# Tuning a minibinder against an AsnC family transcriptional regulator

The target was an AsnC family transcriptional regulator from an Oceanospirillaceae bacterium. Its binding site consisted of an exposed strand and the helical surface beside it.

Target sequence: MKLDGFDIKILQALQKQADMSVQALSELVGLSHTPCWRRIKRLREAGVLGANVALVNAKKVGLGVTVFVHAKLNNHDEQLLAEFEAAATAMDEVSQCYIMSGDMDYLLRVVVPSIEQYELTLKRKLVRLPGVQSLNSSFALRELKNNHQLPLQLVHTKEAD

Starting 70-residue binder: SDNASVIAELKTALGENPEAPVVTIDDKGRRIITVDSTFEGNPLRATAVVDPDGRPLALEVDWTRNPDNQ

Predicted structure:
Amino acid sequence: MKLDGFDIKILQALQKQADMSVQALSELVGLSHTPCWRRIKRLREAGVLGANVALVNAKKVGLGVTVFVHAKLNNHDEQLLAEFEAAATAMDEVSQCYIMSGDMDYLLRVVVPSIEQYELTLKRKLVRLPGVQSLNSSFALRELKNNHQLPLQLVHTKEAD
Amino acid sequence: SDNASVIAELKTALGENPEAPVVTIDDKGRRIITVDSTFEGNPLRATAVVDPDGRPLALEVDWTRNPDNQ
């Protein structure tokens, strides 16, 4: 799906305020109501504009420890990789999971209430993930930025609009 | 005394029965504190790096499966 300048402005506004009315949004981006509404509908149907969710402050709810875990597996058999990925992504403590280039195979972002809880998560769950050869856990000392908004100004559009 | 707090955090990360801490100091005065333990025959290592003013710069826990524990 190709996006134009109005689509980008709509997405930028909705990233900041998801409950903005179509009337307010149309005025902001320079469209009348009906074309703005059609663009929003099209963006949703295409899956470009996803579900609305509330952001929760992890530290204020007591989930103040973030750990970045690099995992190396003992082999790269496709079934083993699929088993690891399914098990890792099923863990509620794992908020992000990436296949990585380089010497380590995966990067996990793990969120727990305390260092004590991380020890339990490590010993009870992470070391038992299928095929794990090694785990390097690096504790985030301070979260300086965690921006859920995408840098949509970097999106290249072909329609000058 | 400042080391006692860092050691307590490392001991918490490794659970019970850690080995005695090893402390080295680099040429910039940073303390590198290592606490070793094992879990089910596999080594666990907790490492902290602390600047000369006592502020933690890094905290890590490494686990490696012993090749003989297949």
């Amino acid at each position: 799906m190709k996006l134009d300048g109005f689509d980008i402005k709509i997405l930028q506004a909705l990233q900041k305020q998801a409950d903005m009315s179509v009337q307010a949004l149309s005025e902001l981006v320079g469209l009348s109501h009906t074309p703005c509404w059609r663009r929003i509908k099209r963006l949703r149907e295409a899956g470009v504009l996803g579900a609305n969710v509330a952001l929760v402050n992890a530290k204020k709810v007591g989930l103040g420890v973030t750990v970045f875990v690099h995992a190396k597996l003992n082999n790269h058999d496709e079934q083993l990789l699929a088993e690891f990925e399914a098990a890792a992504t099923a863990m509620d403590e794992v908020s992000q999971c990436y296949i990585m280039s380089g010497d380590m195979d995966y990067l996990l972002r793990v969120v727990v209430p305390s260092i004590e809880q991380y020890e339990l998560t490590l010993k009870r769950k992470l070391v038992r993930l299928p095929g794990v050869q090694s785990l390097n856990s690096s504790f985030a000392l301070r979260e300086l930025k965690n921006n859920h908004q995408l840098p949509l100004q970097l999106v290249h559009t072909k329609e000058a609009d | 005394s400042d080391n006692a707090s860092v050691i307590a955090e490392l001991k918490t990360a490794l659970g019970e029965n850690p080995e005695a801490p090893v402390v080295t100091i680099d040429d910039k005065g940073r303390r590198i504190i290592t606490v070793d333990s094992t879990f089910e025959g596999n080594p666990l290592r907790a490492t902290a790096v602390v600047d000369p003013d006592g502020r933690p710069l890094a905290l890590e826990v490494d686990w490696t499966r012993n090749p003989d524990n297949q």

Residues numbered above 100 belong to the target, and the rest to the binder. Initially, the backbones of binder L59, V61, W63 and R65 paired with target F139, S137, L135 and Q133, respectively. The binder's first helix rested against I115, F39 lay against K123 and V127, and E40 formed a salt bridge with R128.

Every binding verdict here came from scoring a predicted structure, with nothing measured.

## Trial 1: E9V and L14M

With E9V and L14M, the binder scored far below the starting design. In the first helix, E9 had leaned on I115 and L14's backbone had hydrogen-bonded to K123. The variant could not be placed reliably, leaving the cause unclear.

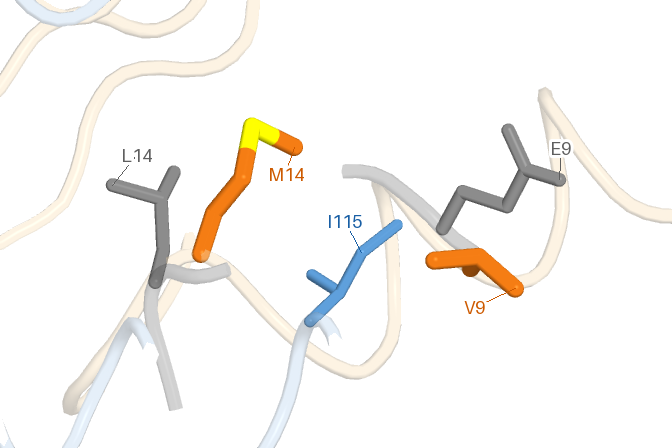
E9V and L14M overlaid on the earlier pose near I115, with old side chains gray, new ones orange and target residues blue. Only one of the repeated predictions is pictured each time, with dashes for its possible hydrogen bonds; the description keeps to bonds found in a majority of the models.

## Trial 2: A58E and W63F

A58E and W63F, both in the fourth strand, were expected to hurt badly. W63 had contacted V127, V132 and L135, whereas F63 kept V127 and paired with Q133 instead of L135. Position 58 moved from grazing L141 to skimming N136 through F139, and L57 now paired with F139. The strand had apparently slipped by two residues.

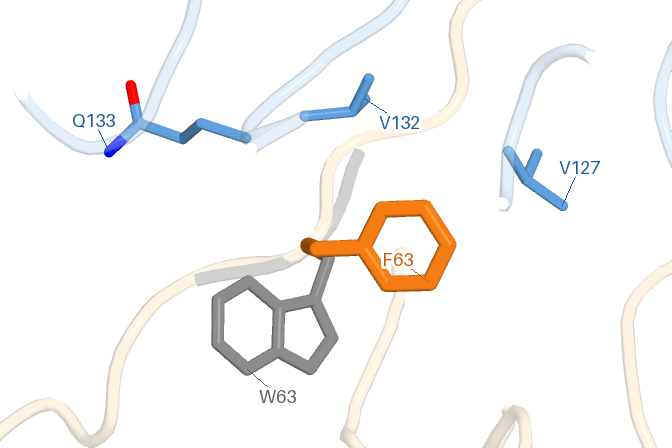
W63F near target V127, V132 and Q133, with the old binder overlaid on the new pose.

## Trial 3: V61L and W63L

The modelled interaction got much weaker with V61L and W63L. The strand slipped again: L61 touched L122 and paired with L135 instead of S137, while L63 paired with Q133 and lacked tryptophan's hydrophobic contacts. Leucine favors strands less than valine does, which may have contributed.

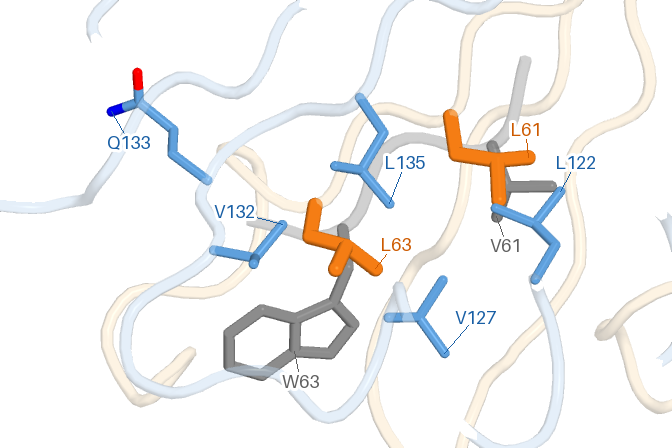
V61L and W63L near target L122, Q133 and L135, with the old binder overlaid on the new pose.

## Trial 4: E60D

E60D alone was predicted to bind far worse. E60 had rested against S138, but D60 hydrogen-bonded to N136 and the S137 backbone in a shifted pose that cost L14 and F39 their contacts with K123. Since the charge was unchanged, aspartate's shorter reach or poorer strand preference probably mattered.

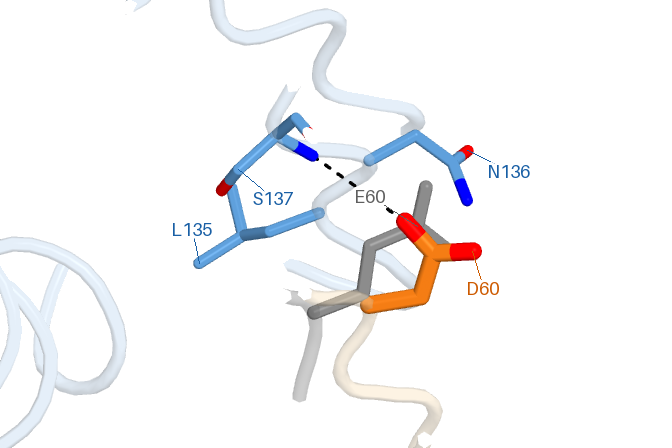
E60D near target N136 and S137, with the old binder overlaid on the new pose.

## Trial 5: W63Y

W63Y scored above the starting design and became the best design so far. Tyrosine kept the contacts with V127 and L135 and the original backbone pairing, although it no longer reached V132 and T64 eased away from S134. The smaller ring may have fitted more comfortably, but no new contact clearly explained the gain.

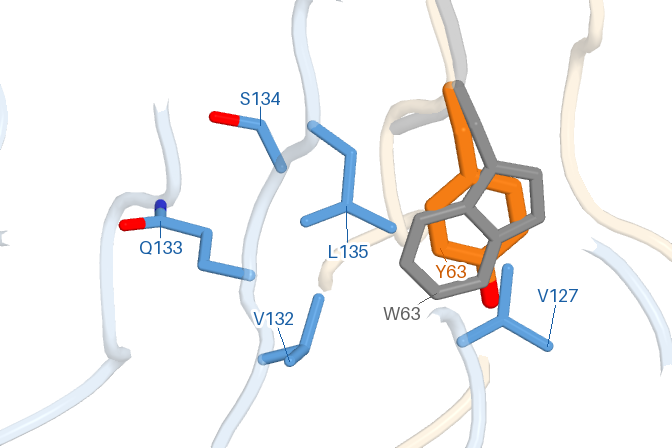
W63Y near target V127, V132 and L135.

## Trial 6: E9L

Adding E9L gave what was expected to be a much weaker binder. Leucine might seem a natural partner for I115, which E9 had touched, yet no dependable binding pose emerged. Perhaps this helix position needed a polar tip as well as a nonpolar stem.

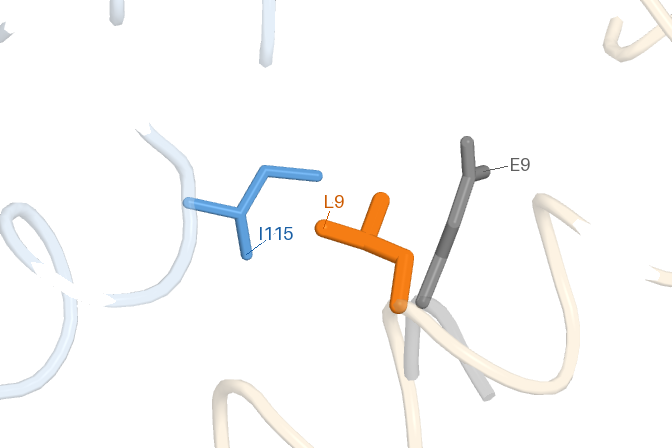
E9L overlaid on the earlier pose near target I115.

## Trial 7: L57T

L57T left predicted binding about the same and was not kept. Both residues only brushed L141, suggesting that this fourth-strand side chain contributed little.

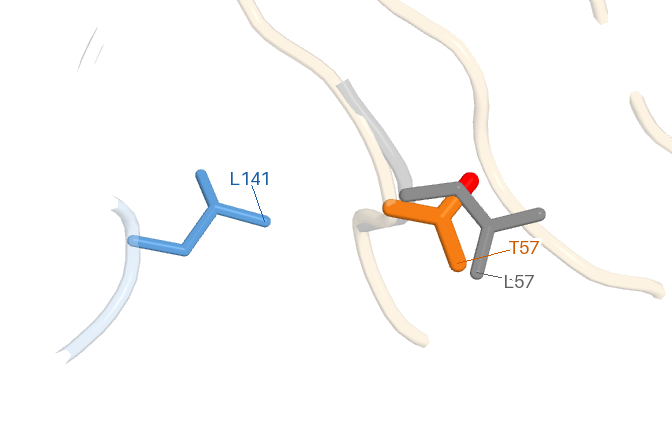
L57T beside target L141.

## Trial 8: F39Y and E60Q

F39Y with E60Q scored about level with the best design so far, and neither was retained. On the second strand, Y39 preserved the ring's contacts and added hydrogen bonds to R128 and the K123 backbone, while Q60 still lay against S138. The new bonds may merely have replaced bonds to water.

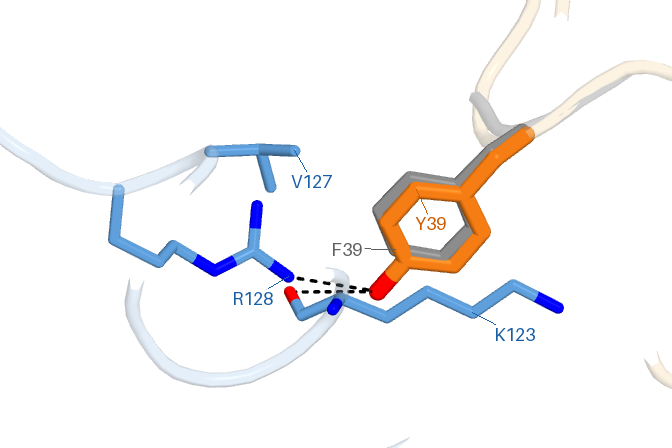
F39Y near target K123, V127 and R128.

## Trial 9: G15R and R65Y

The loop substitutions G15R and R65Y were expected to hurt. Where glycine had made only glancing contact, R15 formed salt bridges with E116 and E119. However, Y65 lost arginine's hydrogen bonds to the V127 and V132 backbones, and E9 and T12 left I115. Those losses seemingly outweighed the added charge pairing.

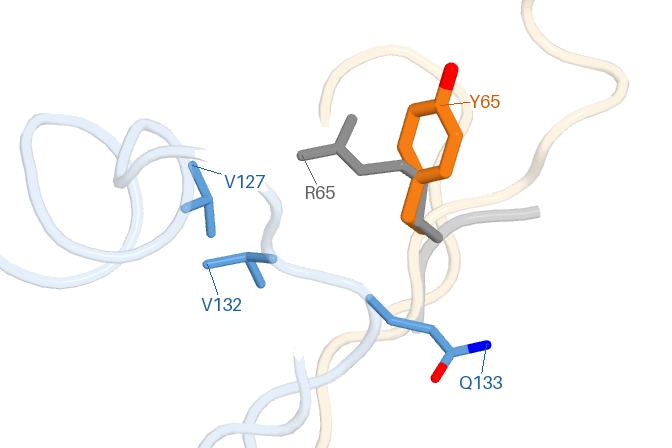
R65Y near target V127, V132 and Q133.

## Trial 10: F39I and V61H

Predicted binding fell sharply with F39I and V61H. F39 had covered K123 and V127, and V61 had touched F139, but the variant had no trustworthy placement. Losing the flat ring or introducing a bulkier, polar residue mid-strand could each have been responsible.

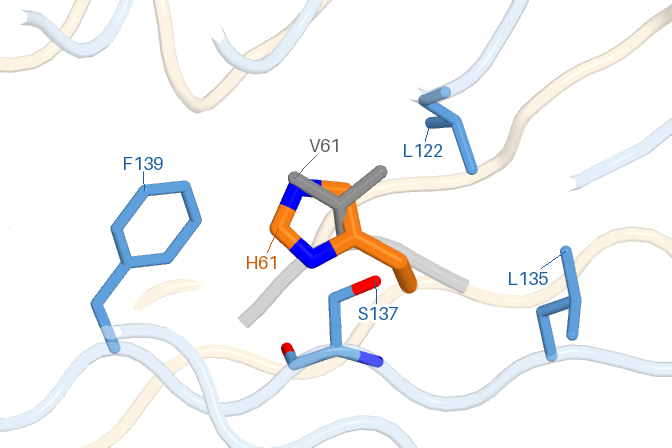
V61H overlaid on the earlier pose near target L122, L135, S137 and F139.

## Trial 11: D68A

D68A scored far below the best design so far. This loop aspartate had no consistent contact with the target, yet without it the binder's position became uncertain. The contacts did not explain this result.

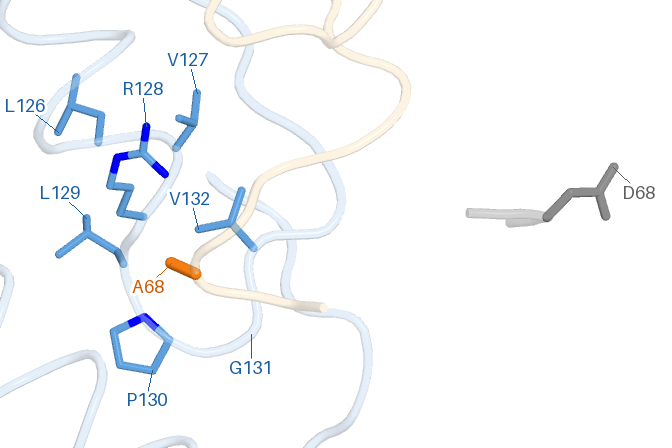
D68A overlaid on the earlier pose, with target L126 through V132.

## Trial 12: G15Q and A58E

Together, G15Q and A58E made the modelled interaction much weaker. G15 had lightly touched E119 and K123, and A58 had grazed L141. With no reliable new pose, crowding at these small residues was only a possible explanation.

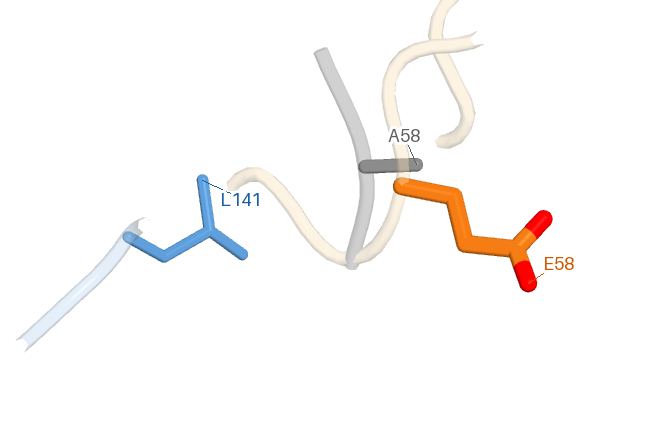
A58E overlaid on the earlier pose near target L141.

## Trial 13: Y63F and R65N

The variant carrying Y63F and R65N was predicted to bind far worse. N65 held none of arginine's contacts, F63 slid along to pair with Q133, and the first helix lost I115. Asparagine may have been too short to anchor the strand's end, although it was not tested alone.

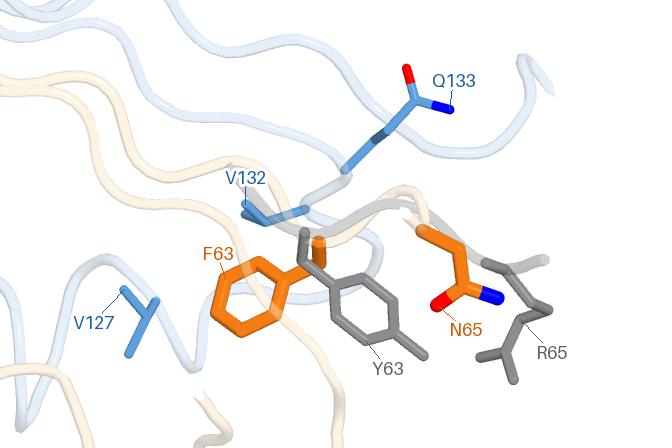
Y63F and R65N near target V127, V132 and Q133, with the old binder overlaid on the new pose.

## Trial 14: F39Y and R65E

F39Y with R65E was expected to hurt severely. No convincing complex emerged. Because Y39 had been tolerated in trial 8, suspicion fell on E65, whose side chain could not donate arginine's hydrogen bonds to the target backbone.

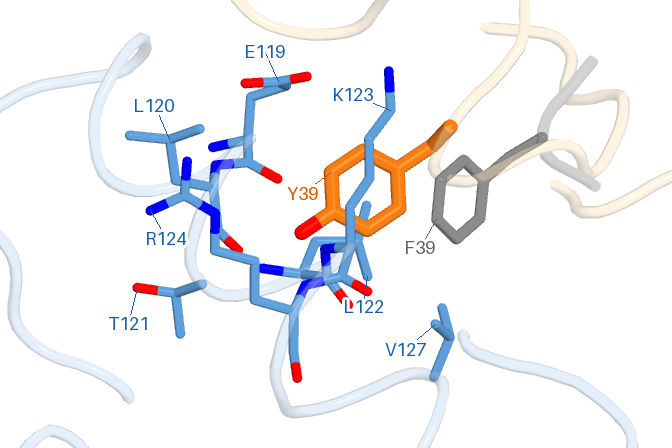
F39Y overlaid on the earlier pose near target K123 and V127.

## Trial 15: P18V and Y63F

With P18V and Y63F, the modelled interaction got stronger, making this the best design so far. F63 kept the L135 pairing and touched V132 as well as V127 and L135, so a ring without a hydroxyl plausibly suited this nonpolar patch. Loop position 18 had no lasting target contact before or after. Still, F63 had fared poorly with other partners in trials 2 and 13, and an indirect benefit from V18 could not be excluded.

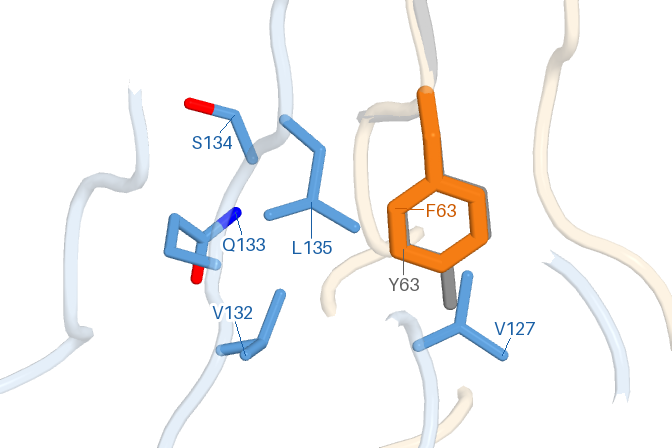
Y63F near target V127, V132 and L135.

## Trial 16: F39D

F39D was expected to give a far weaker binder. It replaced the ring lying against K123 and V127 with a short, charged group, and the binder no longer settled into a clear pose. Nearby positive charges apparently could not compensate for the lost nonpolar contact.

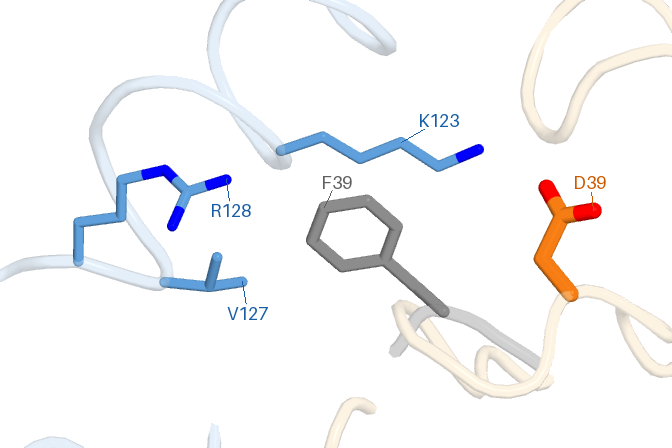
F39D overlaid on the earlier pose near target K123, V127 and R128.

## Trial 17: V6A and T64E

V6A and T64E made little difference to predicted binding and were dropped. Helix position 6 had no regular target contact either way. E64 hydrogen-bonded to Q133, which threonine had only skimmed, but E60 lost its bond to N136, possibly cancelling the gain.

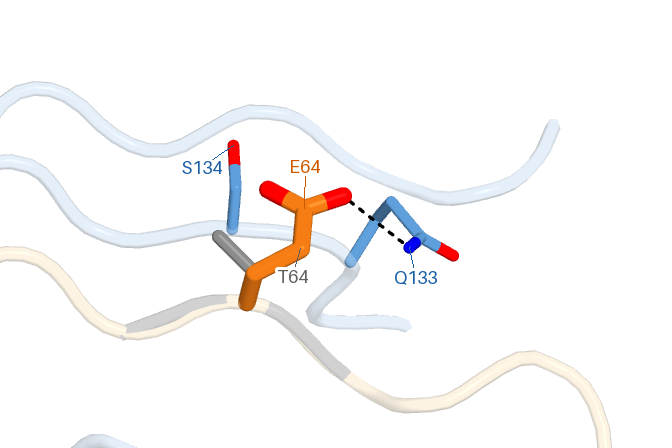
T64E near target Q133 and S134.

## The final design and what the target wants

The best design overall came from trial 15 and differed from the start by P18V and W63F. It scored above the starting binder, and its interface was predicted with confidence.

Final sequence: SDNASVIAELKTALGENVEAPVVTIDDKGRRIITVDSTFEGNPLRATAVVDPDGRPLALEVDFTRNPDNQ

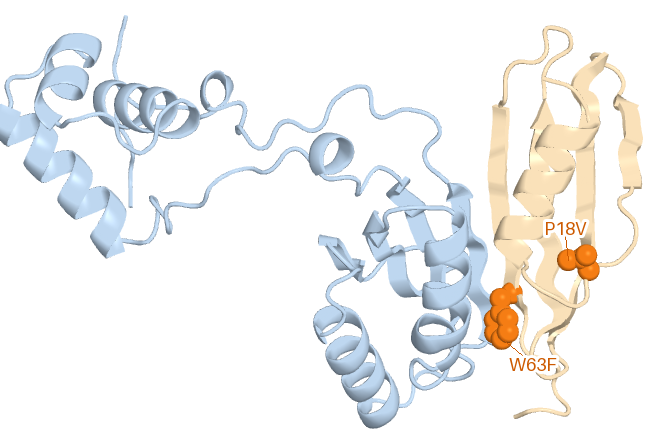
The final complex, with the target pale blue, the binder pale orange and the P18V and W63F side chains as orange spheres.

The predictions favored a binder whose positions 59, 61, 63 and 65 paired with target F139, S137, L135 and Q133, and every variant that slipped along this strand scored far lower. The preferred side chains were an aromatic ring at 63 against V127 and L135, best as phenylalanine alongside V18, and arginine at 65 to reach the target backbone. Position 39 suited phenylalanine or tyrosine against K123 and V127. Nonpolar L59 and V61, E9 and T12 against I115, and the E40 salt bridge to R128 completed the core of the interface.

The predictions argued against aspartate at 39 or 60, leucine at 9 and alanine at 68. On the less direct evidence of paired substitutions, they also discouraged glutamate at 58 and the replacements tried for G15, V61 and R65. Extra hydrogen bonds and salt bridges brought no net predicted gain, so preserving the strand pairing and its anchors looked more valuable than adding polar contacts.